Client: The target is the MULE transposase domain-containing protein from Acereae, possibly just one domain of it: MDPRFFFRYTILEDGSLGNLFWSDAMSRCDYRYFGDVISFDSTYRTNSYHRPLVIFVGVNNHTKTTIFGFGLLVDETVDTYTWILQTFLQAIHGKCPISVVTDGDKAMSKAIRLVMPTAVRRLCSWHLERNVQTNVGDSGFTQAYTHLMLTYMTELEFESEWLKVIDRFGLQHNE

The starting minibinder is: RRRRRIVREVEGYADDGSGVEESDAVRRLIVLLSELQEVFVFNDDDDESIDRPIDSIVEFIKILTS

Predicted complex (target, then binder):
Amino acid sequence: MDPRFFFRYTILEDGSLGNLFWSDAMSRCDYRYFGDVISFDSTYRTNSYHRPLVIFVGVNNHTKTTIFGFGLLVDETVDTYTWILQTFLQAIHGKCPISVVTDGDKAMSKAIRLVMPTAVRRLCSWHLERNVQTNVGDSGFTQAYTHLMLTYMTELEFESEWLKVIDRFGLQHNE
Amino acid sequence: RRRRRIVREVEGYADDGSGVEESDAVRRLIVLLSELQEVFVFNDDDDESIDRPIDSIVEFIKILTS
């Protein structure tokens, strides 16, 4: 079966790149199985054009992070985050995740509420995308992570439970 | 103060393959996107290692729009 890329980008008035999203067929296939919990964070602004990169990630059944899609953004405004989230949902045919994990950026949080109103938003400063190449150890982590992100609880309860996961698996180095 | 007005959107061809005919420019874009993904996946602690692939994508899309 031939892989297919989906991409979409915008062009600014001066002819330069605006926003860009892409996702290959494997990523969209993985989302069908592992997309109940996604992490969505903006990082990597050191490039010459100061464009943030966002990565949509989750955890697969082999104790590894998996990528659902990428975005290269013009800025970090509500409008830009709204665009990238809407484009993501189009690429995966509108299936909304149950839980979205973010680092608490206010523009990103507002965009999630606008575009994914049924999703539970979990605030977490630990960046799952930085562990794509590392195997975060064992099925115990992926089970604990997925369970925690899908369990109904208050923000205070979540923060407490997340600290227990960090301690259990020795993840303090990522703060 | 400065507003970055969007004047155009370009959409890639559908994941089911029913889109418009692929051009050499689109194929080259897909290669650049795939290369960024590969660098991201296999370079674990060097944020600067992805800067060049990102710059290349930005520059290439500007060529596509000129």

Consultant: All structures and binding changes here are computational predictions, not observations.

Client: What does lysine in place of the binder's Arg8 do?

Consultant: It is predicted to be neutral, so the start remains the running best. Either residue packs against target Ile11 and pairs with it through the backbone, which needs no particular side chain.

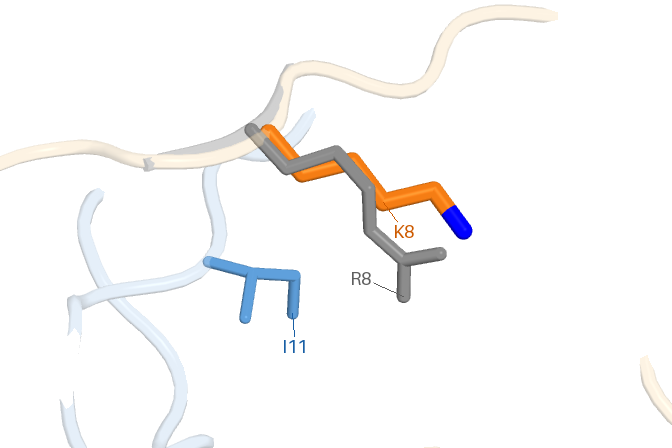
Lysine in place of Arg8 beside target Ile11, with the old side chain gray, the new orange and target residues blue. These views use one predicted model apiece and draw its polar contacts as dashes; the text follows the consensus of the predictions, so the two can differ.

Client: And proline in place of Asp44?

Consultant: This candidate is more likely to bind, by the model, and becomes the running best. The aspartate grazes target Gln133, and the proline grazes target Glu129 and Arg130. Such faint contacts explain little, though proline may stiffen the loop between the binder's helices.

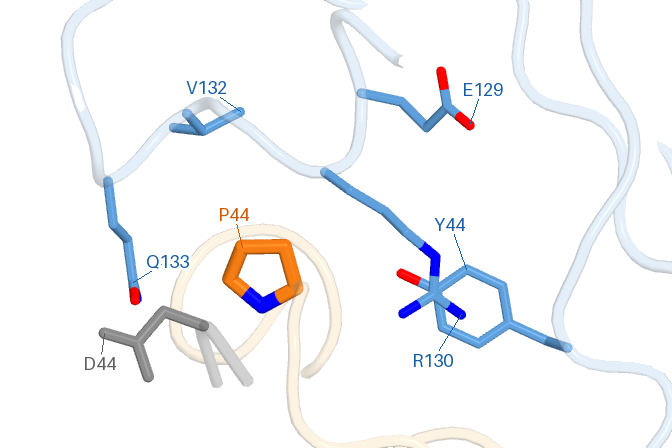
Proline in place of Asp44, near target Glu129, Arg130 and Gln133.

Client: How about leucine in place of Ile54?

Consultant: That is predicted to be deleterious and is dropped. Leucine keeps the packing on target Asn47 and Leu72 and adds Tyr49, but binder Asp47 loses its salt bridge and binder Asp51 a hydrogen bond. The different branching may shift the helix.

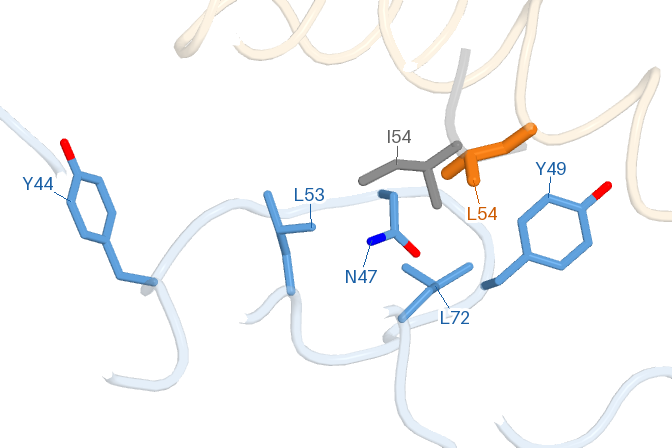
Leucine in place of Ile54, with target Asn47, Tyr49 and Leu72.

Client: Take tyrosine in place of Phe40, leucine in place of Ile50 and histidine in place of Thr65.

Consultant: Together they are predicted to be beneficial, and all enter the running best. Tyrosine keeps the ring against target Ile55 and Phe70 and adds hydrogen bonds to Glu129 and Gln133. Leucine packs on target Arg45, where isoleucine only brushes Leu53. Histidine trades a hydrogen bond to target Gly15 for one to Tyr9. No single substitution can be credited.

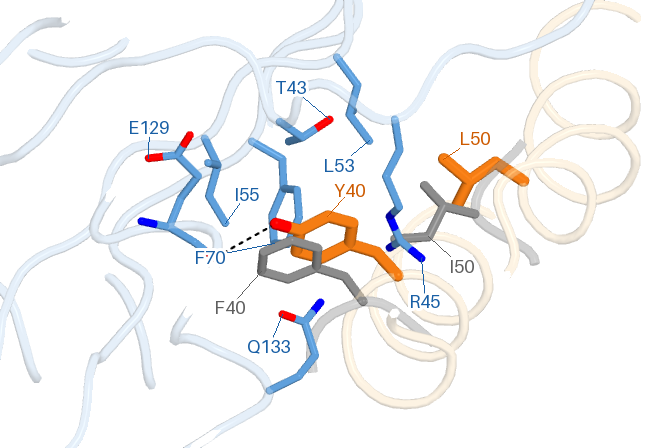
Tyrosine in place of Phe40 and leucine in place of Ile50, with target Arg45, Ile55, Phe70 and Glu129.

Client: What of phenylalanine in place of Glu9, tyrosine in place of Val10 and valine in place of Gln37?

Consultant: The model makes this candidate less likely to bind, so it is set aside. Phenylalanine reaches target Trp83 but forfeits the salt bridge to Arg8. Tyrosine still packs on target Tyr9, without the backbone pairing. Valine cannot make glutamine's hydrogen bonds to target Trp22 and Asp24. Added grease seems a poor exchange for these polar links.

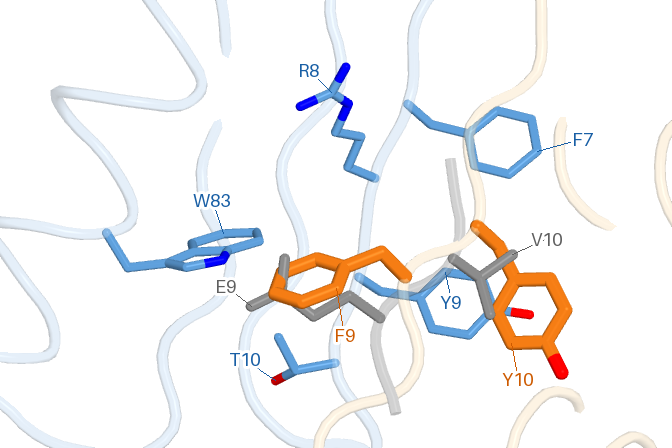
Phenylalanine in place of Glu9 and tyrosine in place of Val10, with target Arg8, Tyr9 and Trp83.

Client: Suppose we have tryptophan in place of Tyr13, phenylalanine in place of Gln37 and arginine in place of Lys62.

Consultant: The prediction is strongly deleterious, and none is kept. Tryptophan loses tyrosine's packing on target Arg4, Phe6 and Arg28, while arginine touches Ser16. Phenylalanine packs on target Trp22, Leu53 and Phe70 but gives up both of glutamine's hydrogen bonds, a plausible cost that is not isolated here.

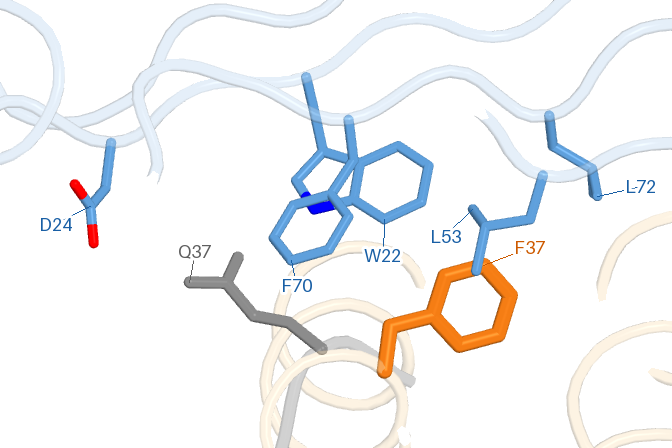
Phenylalanine in place of Gln37, among target Trp22, Asp24, Leu53 and Phe70.

Client: And tyrosine in place of Leu36?

Consultant: It leaves the design less likely to bind, by the model, so leucine stays. The ring extends the packing from target Trp22 to Leu53 and Phe70, yet binder Gln37 loses its hydrogen bond to that tryptophan. The bulk probably crowds its neighbors.

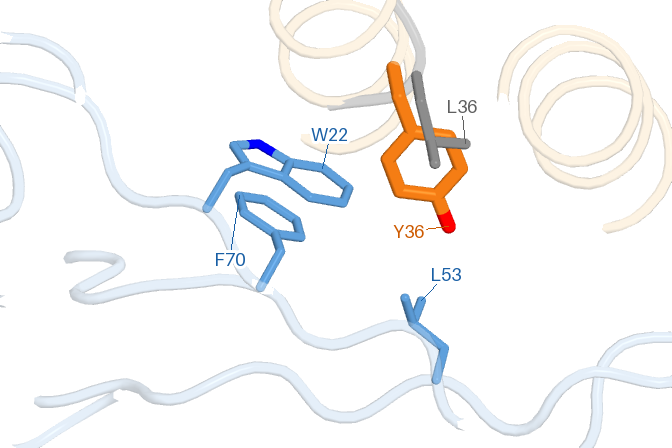
Tyrosine in place of Leu36, with target Trp22, Leu53 and Phe70.

Client: What about methionine in place of Ile6, tryptophan in place of Tyr13 and asparagine in place of Asp15?

Consultant: These are predicted to be neutral, and the running best stands. Methionine reaches beyond target Thr10 to Leu12, Asn19 and Val74, while asparagine loosens the contact with target Arg4. Tryptophan here keeps tyrosine's partners and adds target Ala91 and His93, so it alone is unlikely to explain the earlier large drop.

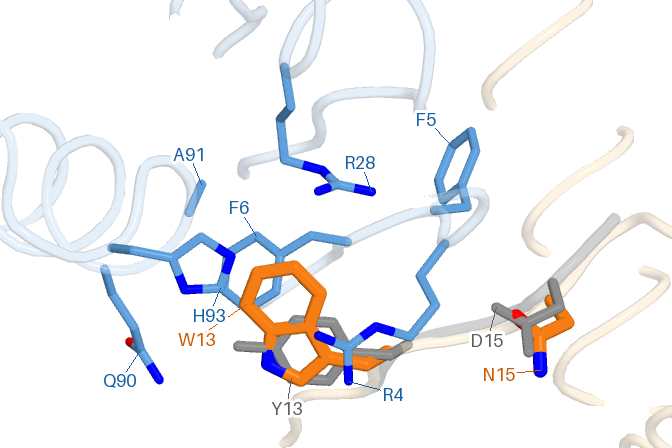
Tryptophan in place of Tyr13 and asparagine in place of Asp15, with target Arg4, Phe6, Arg28 and His93.

Client: And glutamine in place of Ile6, tryptophan in place of Tyr13 and methionine in place of Ile61?

Consultant: The candidate is about as likely to bind, by the model, and is not adopted. Glutamine adds a hydrogen bond to target Thr10, and tryptophan again spreads further. Methionine matches isoleucine's packing on target Tyr9 and Leu17, as suits another hydrophobic side chain.

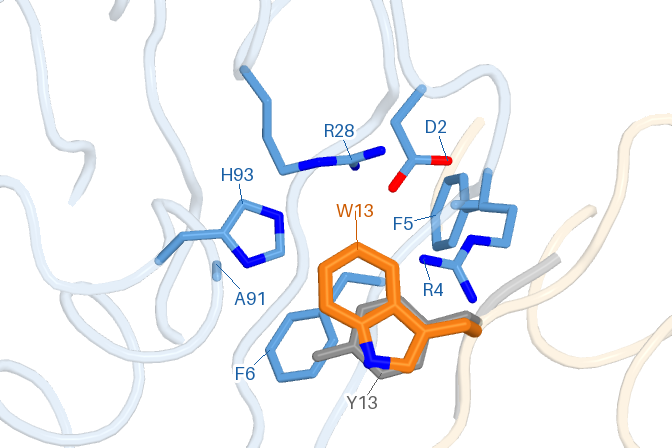
Tryptophan in place of Tyr13, with target Arg4, Phe6, Arg28, Ala91 and His93.

Client: Consider alanine in place of Gly12, proline in place of Val41 and alanine in place of Asp55.

Consultant: This candidate is far less likely to bind, by the model, and is discarded. It cannot be placed reliably on the target, so explanations are tentative. A methyl group could obstruct glycine's backbone pairing with target Phe7, proline could distort the binder's first helix, and alanine cannot make aspartate's hydrogen bond to target Tyr49.

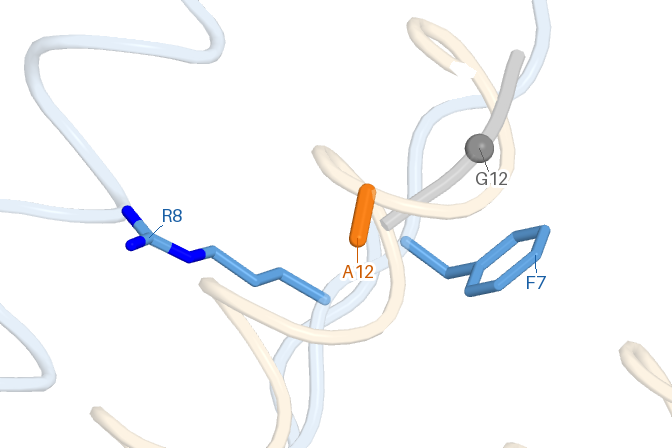
Alanine in place of Gly12, laid onto the running best's pose beside target Phe7 and Arg8.

Client: How do tyrosine in place of Ile6, tyrosine in place of Arg8 and glutamine in place of Tyr13 fare?

Consultant: Their predicted effect is neutral, so nothing carries forward. Binder Tyr6 adds packing on target Leu12, and binder Tyr8 preserves the pairing with Ile11. Glutamine leaves target Arg28 but hydrogen bonds to Arg4. All three positions appear tolerant.

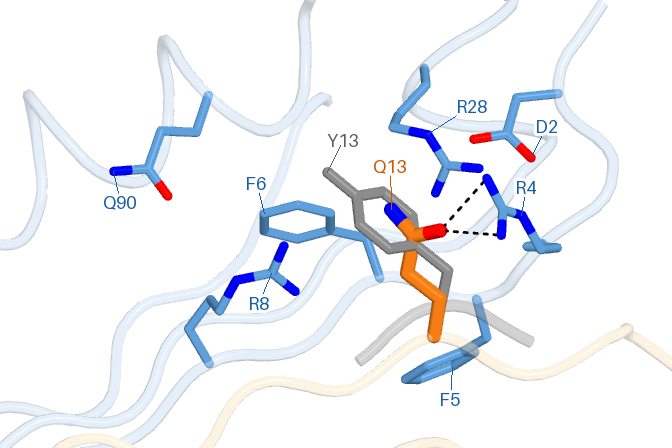
Glutamine in place of Tyr13, with target Arg4, Phe6 and Arg28.

Client: And glutamate in place of Asp15, aspartate in place of Ile30 and histidine in place of Val41?

Consultant: They are predicted to be severely deleterious and are left behind. Glutamate slips off target Arg4, and histidine packs on target Ile67, which valine merely skims. Aspartate still meets target Phe5, but a charge replacing a hydrophobic side chain against that ring is probably costly. The blame cannot be apportioned.

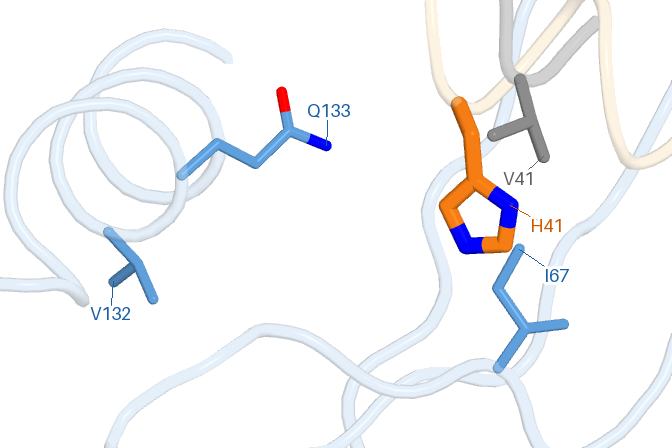
Histidine in place of Val41, near target Ile67, Val132 and Gln133.

Client: What happens with proline in place of Arg5?

Consultant: The model rates it neutral, and arginine stays. The backbone hydrogen bond to target Glu13 survives with a little added packing, suggesting that the charge is dispensable.

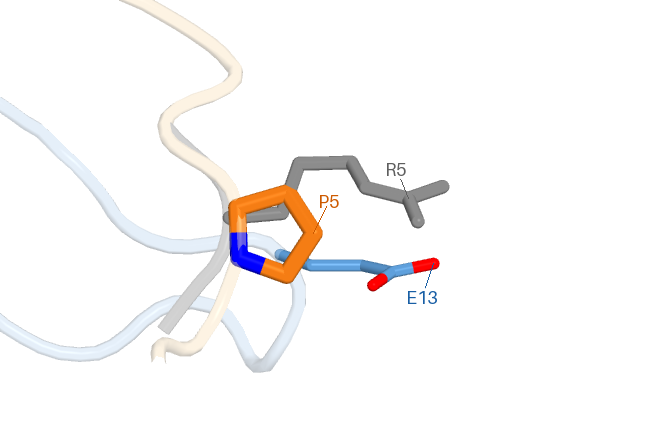
Proline in place of Arg5, beside target Glu13.

Client: What about valine in place of Ile6, lysine in place of Arg8 and glutamine in place of Lys62?

Consultant: This combination is more likely to bind, by the model, and becomes the running best. Valine and lysine preserve the contacts with target Thr10 and Ile11. Where Lys62 hardly reaches the target, glutamine packs on its Ser16 and Leu17 and hydrogen bonds to the Leu17 backbone. That is a plausible source of the gain, though not an isolated one.

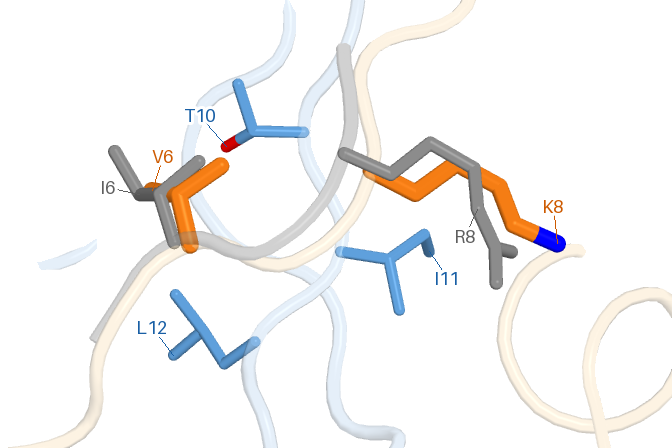
Lysine in place of Arg8 and valine in place of Ile6, with target Thr10, Ile11 and Leu12.

Client: And threonine in place of Val26, serine in place of Gln62 and alanine in place of Ile63?

Consultant: Neutral is the prediction, leaving the running best unchanged. Threonine, shaped like valine, still packs on target Phe7, and position 63 has no lasting target contact either way. Serine sheds glutamine's packing but keeps the hydrogen bond to target Leu17, hinting that this bond matters more.

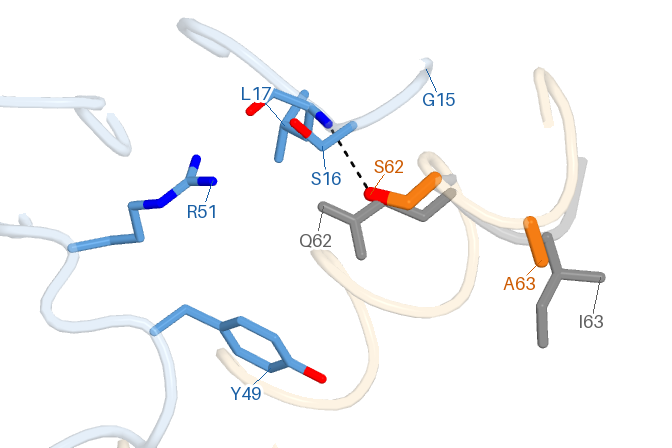
Serine in place of Gln62 and alanine in place of Ile63, near target Ser16 and Leu17.

Client: What of asparagine in place of Glu9, histidine in place of Tyr40 and threonine in place of Ile61?

Consultant: The set is predicted to be deleterious and is not kept. Asparagine loses the salt bridge to target Arg8. Histidine retains target Ile55 and Phe70 but loses Ile67, Arg130 and a hydrogen bond to Asp41. Threonine offers target Tyr9 and Leu17 a less hydrophobic partner. Any of these could contribute.

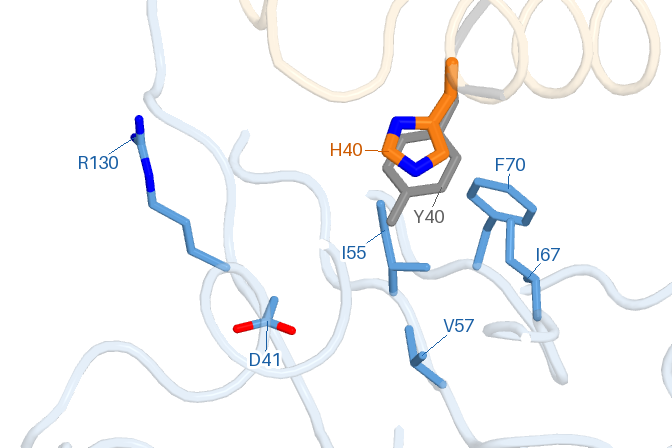
Histidine in place of Tyr40, with target Asp41, Ile55, Ile67, Phe70 and Arg130.

Client: Which design is best overall?

Consultant: The one carrying Val6, Lys8, Tyr40, Pro44, Leu50, Gln62 and His65. It has a confidently predicted interface and, by the model, is far more likely to bind than the start: RRRRRVVKEVEGYADDGSGVEESDAVRRLIVLLSELQEVYVFNPDDDESLDRPIDSIVEFIQILHS

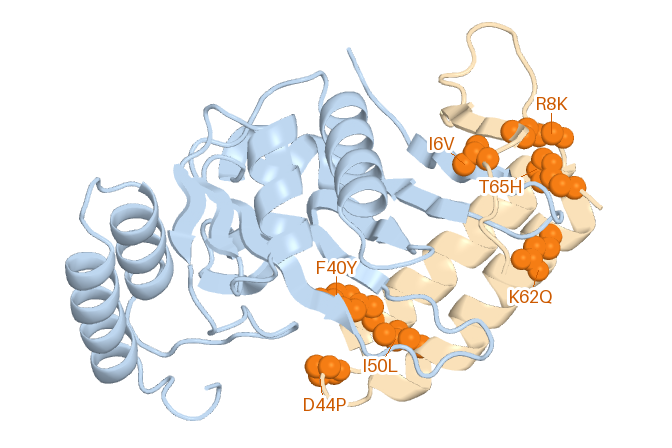
The whole final complex, with the target pale blue, the binder pale orange and side chains that differ from the start as orange spheres.

Client: So what does this target want from a binder?

Consultant: The predictions favor a strand pairing with the target's backbone from Phe5 to Glu13, with binder Gly12 retained and Glu9 and Glu11 facing target Arg8. Binder positions 5, 6, 8 and 13 tolerate variety.

On the first helix, they favor hydrophobic side chains at 29, 30, 33 and 36 against target Phe5, Phe7 and Trp22, glutamine at 37 for hydrogen bonds, and tyrosine at 40 against target Ile55 and Phe70. Proline suits position 44 in the following loop.

On the second helix, they favor Ile54, a hydrophobic residue at 61, aspartates at 51 and 55 for the target's Thr46 to Tyr49 loop, and hydrogen bonding from 62 and 65 to target Leu17 and Tyr9.

They argue against tyrosine at 36 and leucine at 54. Less certainly, since these come in groups, they also disfavor a charge at 30, proline at 41, and losing the polar links at 9 and 37.